# Nanobody design against a phage tail assembly protein

Target, a phage tail assembly protein: MAKLPDYLKFNHETGHCDITLSRPLKIAGVDVSVLRMREPTVADQEIASDMGGSDAAREIQTFANLCEQAPDDIRRLPLKDYKRLQSAYISFLD

Starting nanobody, numbered sequentially along its chain: DVQLVESGGGLVQPGGSLRLSCAASGRTSDDDVYGWFRQAPGKAREFVVAIIDGVPANDAVSLEGRFTISRDNAKNTVYLQINSLRPEDTAVYYCASSGLIFLRGIPTEGSFDYWGQGTLVTVSS

Predicted starting complex, target first:
Amino acid sequence: MAKLPDYLKFNHETGHCDITLSRPLKIAGVDVSVLRMREPTVADQEIASDMGGSDAAREIQTFANLCEQAPDDIRRLPLKDYKRLQSAYISFLD
Amino acid sequence: DVQLVESGGGLVQPGGSLRLSCAASGRTSDDDVYGWFRQAPGKAREFVVAIIDGVPANDAVSLEGRFTISRDNAKNTVYLQINSLRPEDTAVYYCASSGLIFLRGIPTEGSFDYWGQGTLVTVSS
């Protein structure tokens, strides 16, 4: 049984995961240190499947929607922090 | 640059189990992505499973639950546990690493930057 990484905080009552970033991301002039991802639904998978573009673009858009952020802000994450979002997403599917 | 060295391959009987190891060295990071591929004789190299920042990301080849990936950060080593071995699992198994892969789609050889030399697993009675 793998332990969840320390940067993930799940709230099963609300269906969200709070993801602590390794360093702040500046969004609209504000430093953001925590992103909140909602639980993916079947509709989220359907929307992603209907998109055009590369696999990368579809995944980035999915994370943008789940975190209520612009895709370009997701693209600006350091790779380390993008992988934290991936870990959260995978953990919802467990 | 990253160096990957697989070990643990060998001859096993059907129904047996085997644990493959992949020792990583060089310019590695704790959050690097690792994956296992395999290549059966006369076939293309196919994706088996990956692990992202310590969290396994299972894919179509591992849906039967027979392949389990894990990582020991202290030893900088990635493992592939293969259970209930079948003759069709006979292949050279390759460890690969990258700074990032995407969860959408099945990873290909082009998805990974660094590769080991492979370790042979032969399943026969």
């Amino acid at each position: 049984m793998a332990k969840l990484p320390d940067y993930l905080k799940f709230n099963h009552e609300t269906g969200h995961c709070d993801i602590t970033l390794s360093r702040p991301l500046k969004i609209a002039g504000v430093d953001v240190s925590v992103l909140r991802m909602r639980e993916p639904t079947v509709a989220d998978q359907e929307i992603a499947s209907d998109m055009g573009g590369s696999d990368a673009a579809r995944e980035i858009q999915t994370f943008a929607n789940l975190c209520e952020q612009a895709p370009d802000d997701i693209r600006r994450l350091p790779l380390k922090d993008y992988k934290r979002l991936q870990s959260a997403y995978i953990s919802f599917l467990d | 640059d990253v160096q990957l060295v697989e070990s643990g391959g060998g001859l096993v009987q059907p129904g047996g189990s085997l644990r493959l190891s992949c020792a990583a060295s060089g310019r590695t990071s704790d959050d690097d992505v690792y994956g296992w591929f395999r290549q059966a004789p006369g076939k293309a190299r196919e994706f088996v499973v990956a692990i992202i920042d310590g969290v396994p990301a299972n894919d179509a080849v591992s849906l039967e639950g027979r392949f389990t990936i894990s990582r020991d950060n202290a030893k900088n080593t990635v493992y592939l546990q293969i259970n209930s071995l079948r003759p069709e699992d006979t292949a050279v198994y390759y460890c690969a690493s990258s700074g990032l892969i995407f969860l959408r789609g099945i990873p290909t050889e082009g998805s990974f930057d660094y590769w080991g030399q492979g370790t042979l697993v032969t399943v026969s009675s």

All structures and effects on binding described here are computed predictions, not laboratory measurements.

## Trial 1: Val33Leu and Phe102Ser

Under Val33Leu and Phe102Ser, the interface with the target is predicted to become much weaker. In the starting binder, Val33 in CDR1 only grazes target Lys83, while Phe102 in CDR3 lies against target Ala56, Glu59 and Tyr82. The variant cannot be placed reliably on the target. Trading an aromatic ring for a small polar group is the likelier cause, although neither mutation is tested alone. Both are dropped.

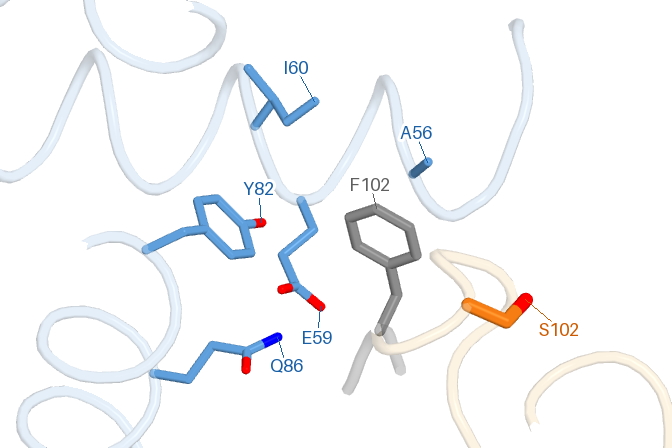
Phe102Ser laid onto the earlier pose, with the old side chain in gray, the new one in orange and target Ala56, Glu59 and Tyr82 in blue. Throughout, dashed lines are the polar contacts of just the one model drawn; some don't hold up in repeat predictions, and the text doesn't count them.

## Trial 2: Val55Gly

Val55Gly yields a binder that is predicted to grip the target far less firmly than the starting design. Val55 in CDR2 rests on target Pro5 and Ile90, and the glycine variant has no dependable binding position. Glycine removes a hydrophobic contact and loosens the backbone, which the interface in its starting form may be unable to absorb. Valine stays.

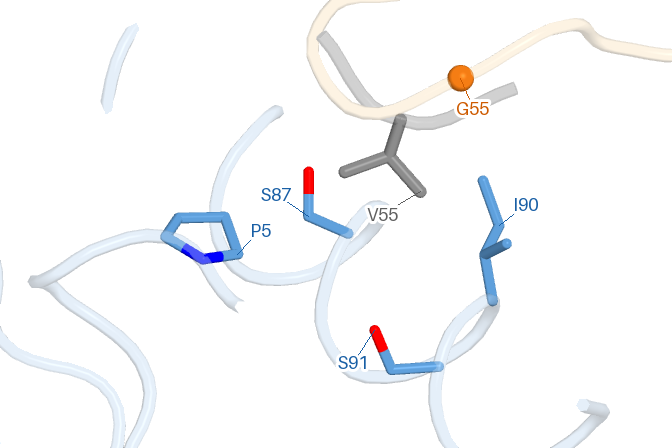
Val55Gly beside target Pro5 and Ile90.

## Trial 3: Ile101Phe

The expectation is that Ile101Phe greatly weakens binding. Ile101 in CDR3 hydrogen-bonds to target Gln86 through its backbone, and no convincing complex emerges with phenylalanine. Since either residue could make that bond, the contacts do not explain the loss. The mutation is discarded.

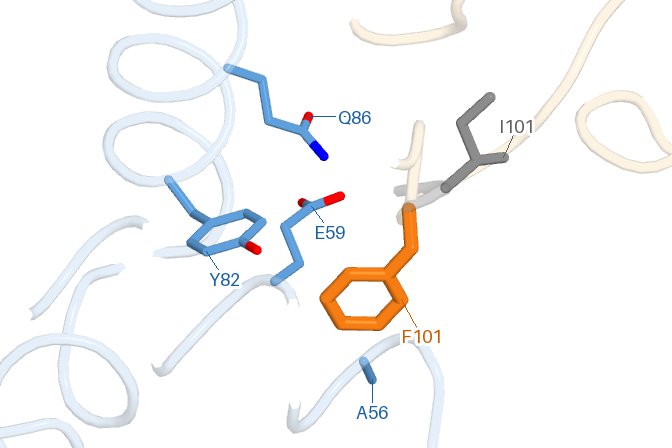
Ile101Phe near target Tyr82 and Gln86.

## Trial 4: Val33Gly, Asp53Gly and Phe102Met

With Val33Gly, Asp53Gly and Phe102Met, predicted affinity for the target decreases. The glycines give up binder Val33's light touch on target Lys83 and binder Asp53's hydrogen bond to target Tyr7. Met102 still meets target Ala56 and Glu59 and adds Asp55, but no longer reaches Tyr82.

Elsewhere, binder Val55 leaves target Pro5, and binder Arg104 stops packing against target Asp55 and Arg58. The losses are too scattered to assign to one mutation, and none is kept.

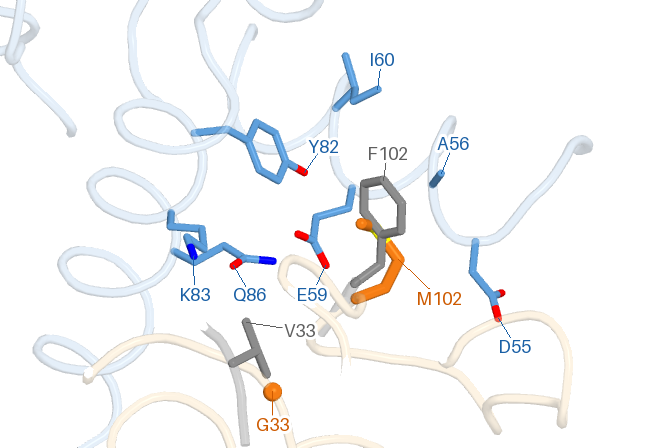
Phe102Met and Val33Gly with target Asp55, Ala56, Glu59, Tyr82 and Lys83.

## Trial 5: Ile52Leu

The model says Ile52Leu sharply weakens the interface. Ile52 in CDR2 sits against target Lys83, whereas the leucine variant finds no reliable placement. The two side chains are equal in size and both hydrophobic, so the position of the branch may be what matters. Isoleucine stays.

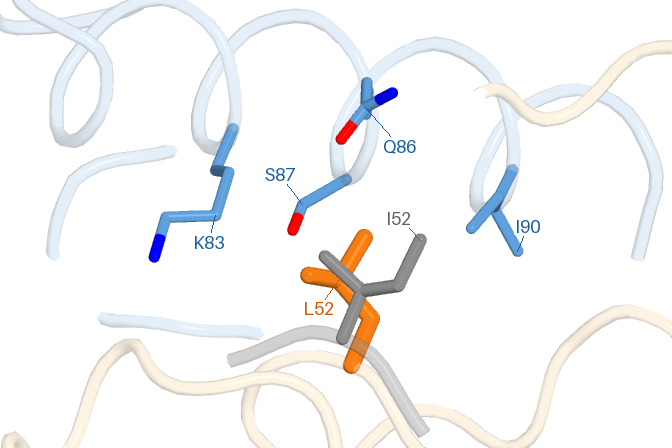
Ile52Leu facing target Lys83, Gln86, Ser87 and Ile90.

## Trial 6: Asp53Tyr

Under Asp53Tyr, the modelled interface becomes far weaker. Asp53 in CDR2 forms a hydrogen bond with target Tyr7, and the variant's complex is too uncertain to read. A bulky ring may be a poor substitute for the short carboxylate here. The starting design remains the best design so far.

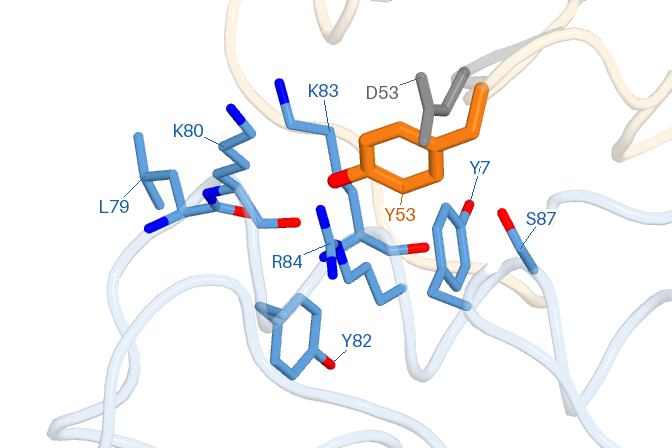
Asp53Tyr laid onto the earlier pose, near target Tyr7, Lys83 and Ser87.

## Trial 7: Val55Gly, Leu100Phe and Arg104Phe

Val55Gly, Leu100Phe and Arg104Phe yield a binder that is predicted to grip the target more firmly than the best design so far. In CDR3, Arg104 hydrogen-bonds to target Gln45 but holds its positive charge close to target Arg58. Phe104 gives up that bond and sheds the charge. It keeps the packing against target Asp55 and Arg58 and the backbone bond to Glu59, and its ring also covers target Glu59, Thr62 and Tyr89.

Binder Phe100 retains leucine's contacts with target Leu79 and Tyr82 and adds Lys83, while binder Phe102 now reaches target Ile60. In CDR2, Gly55 makes no lasting contact and Ile52 leaves target Lys83. Because Val55Gly alone is predicted to be harmful, the gain probably comes from one or both new rings, through broader packing or relief of charge repulsion. All three mutations are carried forward.

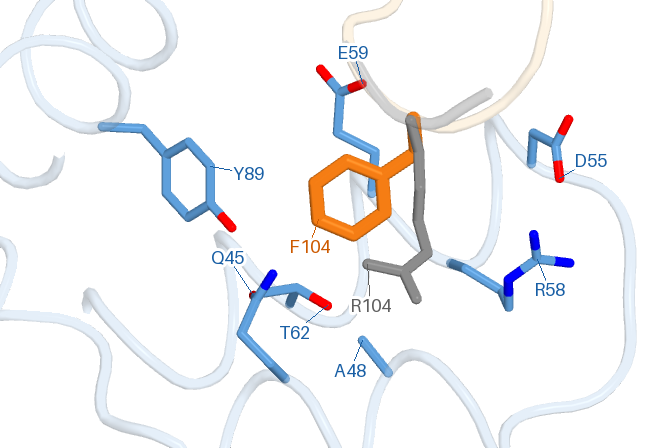
Arg104Phe among target Gln45, Asp55, Arg58, Glu59, Thr62 and Tyr89.

## Trial 8: Ile101Ser and Leu103His

Ile101Ser and Leu103His are expected to weaken binding severely. Binder Ile101 makes its backbone bond to target Gln86. Binder Leu103 nestles against target Glu59, Gln86 and Ile90, with a backbone bond to Glu59. The variant has no trustworthy placement, plausibly because polar groups replace hydrophobic ones in the middle of the contacting stretch of CDR3. Neither mutation is kept.

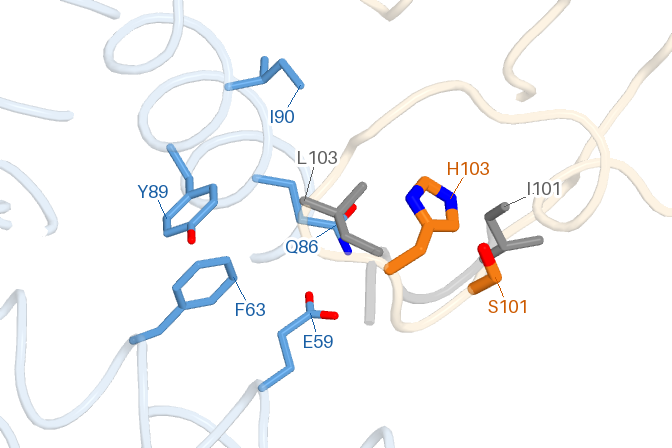
Leu103His and Ile101Ser with target Glu59, Gln86 and Ile90.

## Trial 9: Asp31Thr, Asp53Asn and Phe104Arg

With Asp31Thr, Asp53Asn and Phe104Arg, computed affinity falls steeply, and the binder sits differently on the target. Asp31 in CDR1 forms a salt bridge with target Lys83, whereas Thr31 hydrogen-bonds to target Gln86 and lies against Gln86, Ser87 and Ile90. Binder Asn53 loses aspartate's faint contact with target Ser87.

The restored Arg104 keeps only target Arg58 from the ring's set of partners, again pairing like charges. This fits a preference for phenylalanine, although the lost salt bridge could also contribute. All three are dropped.

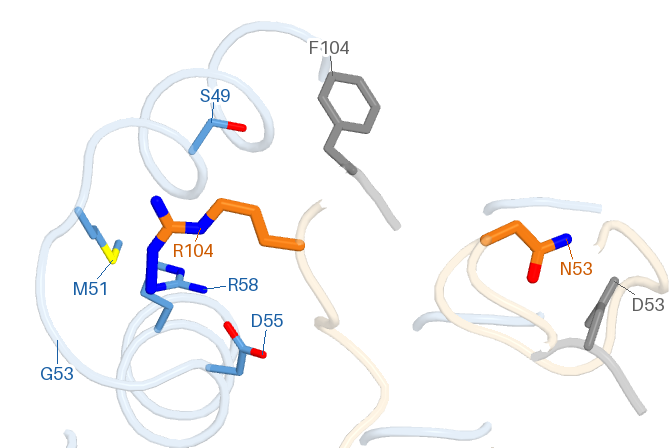
Phe104Arg and Asp53Asn, with the old binder laid onto the new pose, near target Asp55 and Arg58.

## Trial 10: Phe100Tyr and Gly105Ile

According to the model, Phe100Tyr and Gly105Ile greatly weaken the interface. Binder Tyr100 keeps target Leu79 and Lys83 but loses Tyr82. Where binder Gly105 only brushes target Asp55, Ile105 presses on Asp55 and Ala56, and neighboring binder Phe104 loses its own contact with Asp55. The added bulk may shift CDR3, though its effect cannot be separated from that of the new hydroxyl. Both mutations are discarded.

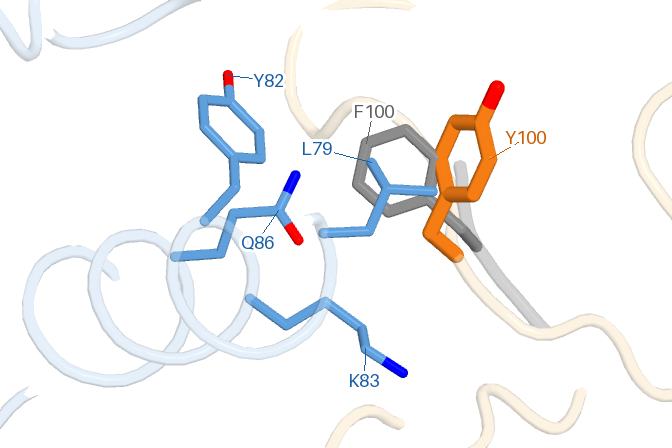
Phe100Tyr beside target Leu79, Tyr82 and Lys83.

## Trial 11: Asp53Tyr and Phe100Tyr

Under Asp53Tyr and Phe100Tyr, the interface is predicted to become weaker. Binder Asp53 hardly reaches target Ser87, while Tyr53 hydrogen-bonds to the backbone of target Lys83 and Ser87 and leans on Gln86 and Ser87. Binder Tyr100 meets the same residues as phenylalanine.

These contacts do not account for the decline. One possibility is the cost of partly burying a hydroxyl at position 100, since both variants with Tyr100 fare poorly. Neither mutation is kept.

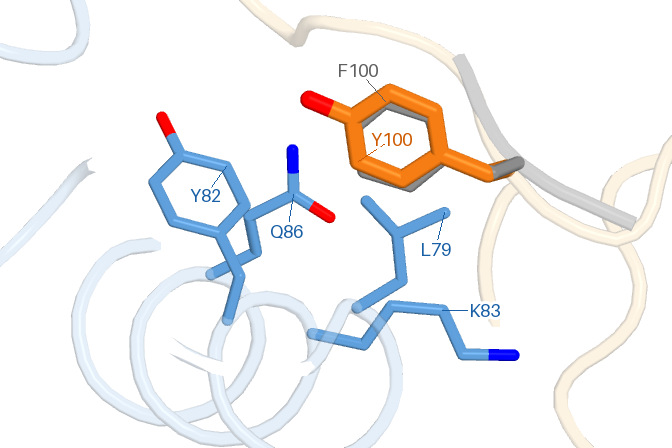
Phe100Tyr with target Leu79, Tyr82, Lys83 and Gln86.

## Trial 12: Gly54Leu

Gly54Leu yields a binder that, in the model, grips the target more firmly than the best design so far. Gly54 in CDR2 has no stable contact. Leu54 lies along a target helix, against Lys83, Gln86, Ser87 and Ile90, and its backbone hydrogen-bonds to Ser87.

Nearby, binder Pro56 gains target Leu4 and Pro5, and binder Ala57 gains target Ile90 as binder Ile52 loses it. The leucine appears to cover unused helix surface and reseat CDR2 around it. As the only mutation, it earns the credit and is carried forward.

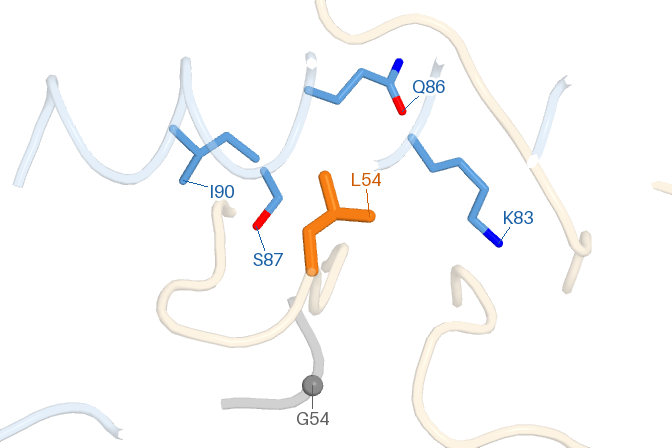
Gly54Leu, with the old binder laid onto the new pose, against target Lys83, Gln86, Ser87 and Ile90.

## Trial 13: Ala57Leu, Ile101Phe and Thr108Arg

The prediction is that Ala57Leu, Ile101Phe and Thr108Arg weaken binding by a wide margin. Binder Leu57 meets target Ser87 instead of Ile90, and Phe101 preserves the backbone bond to target Gln86. Arg108 in CDR3 forms a salt bridge with target Asp55, where threonine has no lasting contact.

Meanwhile, binder Asp31 loses its salt bridge to target Lys83, Pro56 leaves target Leu4, and Phe104 leaves target Asp55. The new charge pair apparently cannot offset disruption across all three loops. The mutations are dropped.

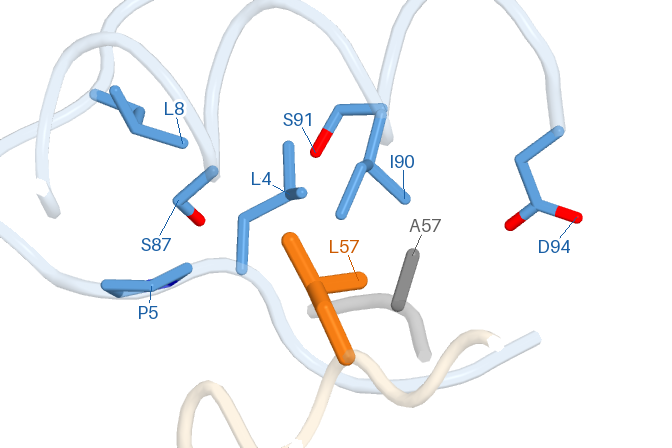
Ala57Leu near target Leu4, Ser87 and Ile90.

## Trial 14: Pro56Gly, Ile101Phe and Ser111Ala

With Pro56Gly, Ile101Phe and Ser111Ala, predicted affinity decreases. Binder Pro56 rests on target Leu4 and Pro5, whereas Gly56 merely skims target Ala2 and Lys3. Binder Phe101 keeps the backbone bond to target Gln86, and position 111 in CDR3 has no regular partner either way. The lost proline packing could matter, but Ile101Phe is also suspect given its result alone in trial 3. None is kept.

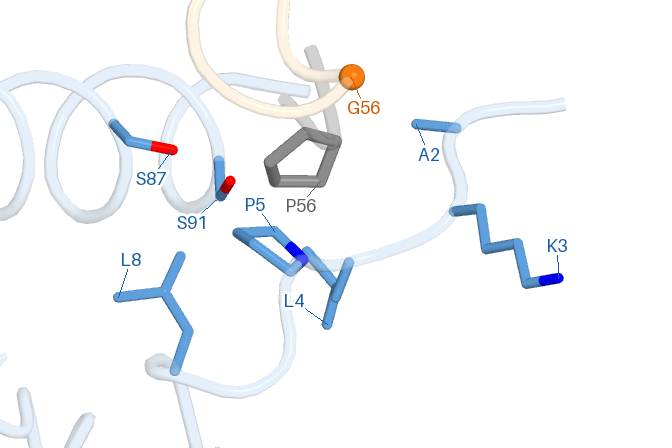
Pro56Gly beside target Ala2, Lys3, Leu4 and Pro5.

## Trial 15: Asp31Tyr, Ala57Thr and Leu103Gln

The model says Asp31Tyr, Ala57Thr and Leu103Gln severely weaken the interface, and the binder adopts another orientation. Binder Tyr31 lies on target Ser87 and Ile90 in place of the salt bridge to Lys83, and Thr57 loses alanine's hold on target Ile90. Binder Gln103 only grazes target Asp55, giving up leucine's contacts with Glu59, Gln86 and Ile90.

As in trial 8, a polar residue at 103 accompanies a large predicted loss, though neither trial isolates it. All three are discarded.

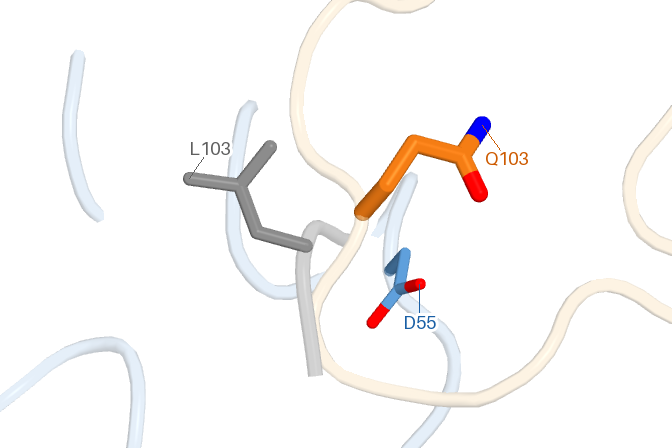
Leu103Gln, with the old binder laid onto the new pose, near target Asp55.

## Trial 16: Pro56Gly and Gly99Asn

Under Pro56Gly and Gly99Asn, the interface is predicted to become stronger. Binder Gly56 gives up proline's packing against target Leu4 and Pro5, and Leu54 loses target Ile90. Asn99 in CDR3 makes the same backbone bond to target Lys83 as glycine does.

The contacts offer no explanation for the gain. Asparagine might steady CDR3 by restricting its backbone, but neither mutation is tested alone. Both are carried forward.

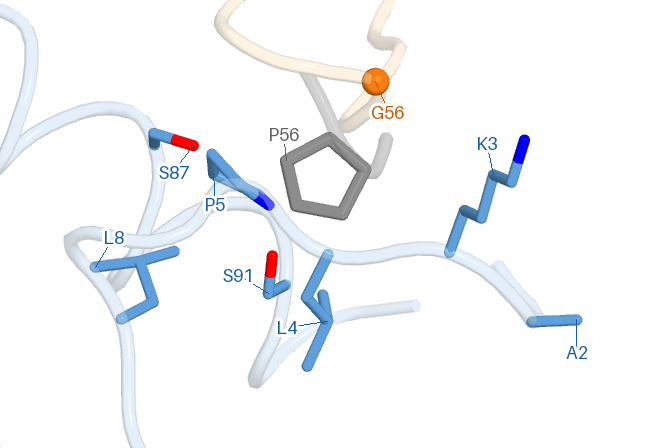
Pro56Gly with target Leu4, Pro5 and Ser87.

## Trial 17: Ala57Leu, Ile106Val and Thr108Arg

Ala57Leu, Ile106Val and Thr108Arg yield a binder expected to grip the target less firmly than the best design so far. Binder Leu57 trades target Ile90 for Leu4 and Ser91. In CDR3, Val106 brushes target Asp55 just as isoleucine does, and Arg108 finds no stable partner. Binder Asp31 also loses its salt bridge to target Lys83, which may contribute alongside the lost Ile90 contact. None is kept.

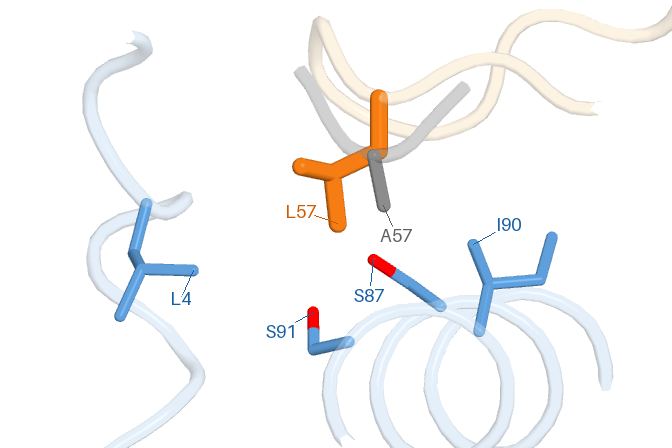
Ala57Leu among target Leu4, Ile90 and Ser91.

## Trial 18: Ala57Leu

The expectation is that Ala57Leu alone weakens binding. Binder Ala57 sits against target Ile90, while leucine makes only glancing contacts with target Ala2, Ser87, Ile90, Ser91 and Asp94. Binder Asp59 also comes away from target Ile90. Leucine seems too large to let CDR2 settle there, which agrees with trials 13 and 17. Alanine stays.

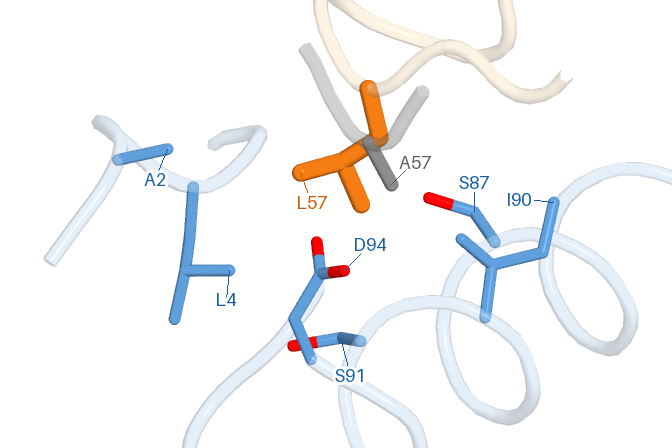
Ala57Leu near target Ser87, Ile90, Ser91 and Asp94.

## Trial 19: Ile52Val

The Ile52Val variant's predicted affinity is roughly maintained. Binder Ile52 now only brushes target Ile90, and valine does the same. The contrast with trial 5 may arise because valine keeps isoleucine's branching near the backbone, or because the position has become peripheral. With no clear gain, isoleucine stays.

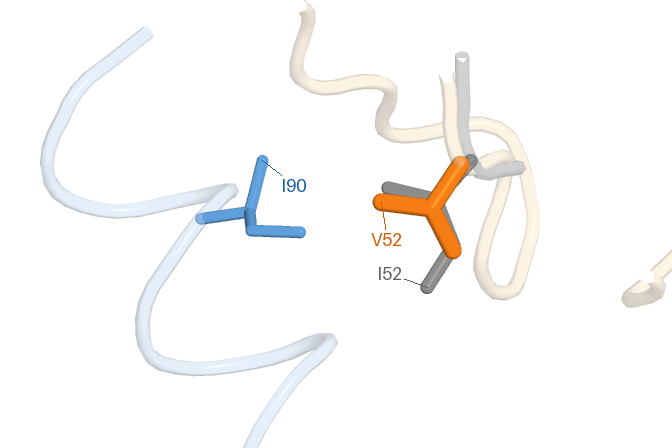
Ile52Val beside target Ile90.

## The final design

The best design overall comes from trial 16 and carries Gly54Leu, Val55Gly, Pro56Gly, Gly99Asn, Leu100Phe and Arg104Phe. It is predicted to bind far better than the starting nanobody, and its interface is modelled with confidence.

Final sequence: DVQLVESGGGLVQPGGSLRLSCAASGRTSDDDVYGWFRQAPGKAREFVVAIIDLGGANDAVSLEGRFTISRDNAKNTVYLQINSLRPEDTAVYYCASSNFIFLFGIPTEGSFDYWGQGTLVTVSS

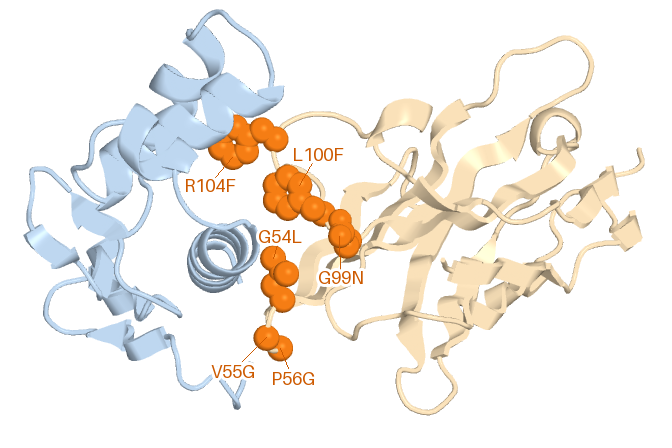
The final complex, with the target in pale blue, the binder in pale orange and side chains that differ from the start as orange spheres.

## What this target wants from a binder

The predictions favor a hydrophobic CDR3 laid across the target's helices. Binder Phe100 covers target Leu79, Tyr82 and Lys83; Phe102 covers target Ala56, Glu59, Ile60 and Tyr82; Leu103 meets target Glu59, Gln86 and Ile90; and Phe104 spans target Asp55, Arg58, Glu59, Thr62 and Tyr89. Several of these partners are charged, but their side-chain carbons still offer packing surface. Backbone hydrogen bonds tie the loop to target Glu59, Lys83 and Gln86.

Outside CDR3, the predictions favor leucine at binder position 54 along the helix, a small alanine at 57 against target Ile90, and an aspartate at 31 paired with target Lys83. Binder Gly55, Gly56 and Asn99 are supported only in combination with other mutations.

In the binder, the predictions argue against phenylalanine at 101, leucine at 57, tyrosine at 53 and, in the starting design, leucine at 52. Combined mutations also caution, less conclusively, against polar residues at 103, losing the ring at 102, tyrosine at 100, and a positive charge at 104 beside target Arg58.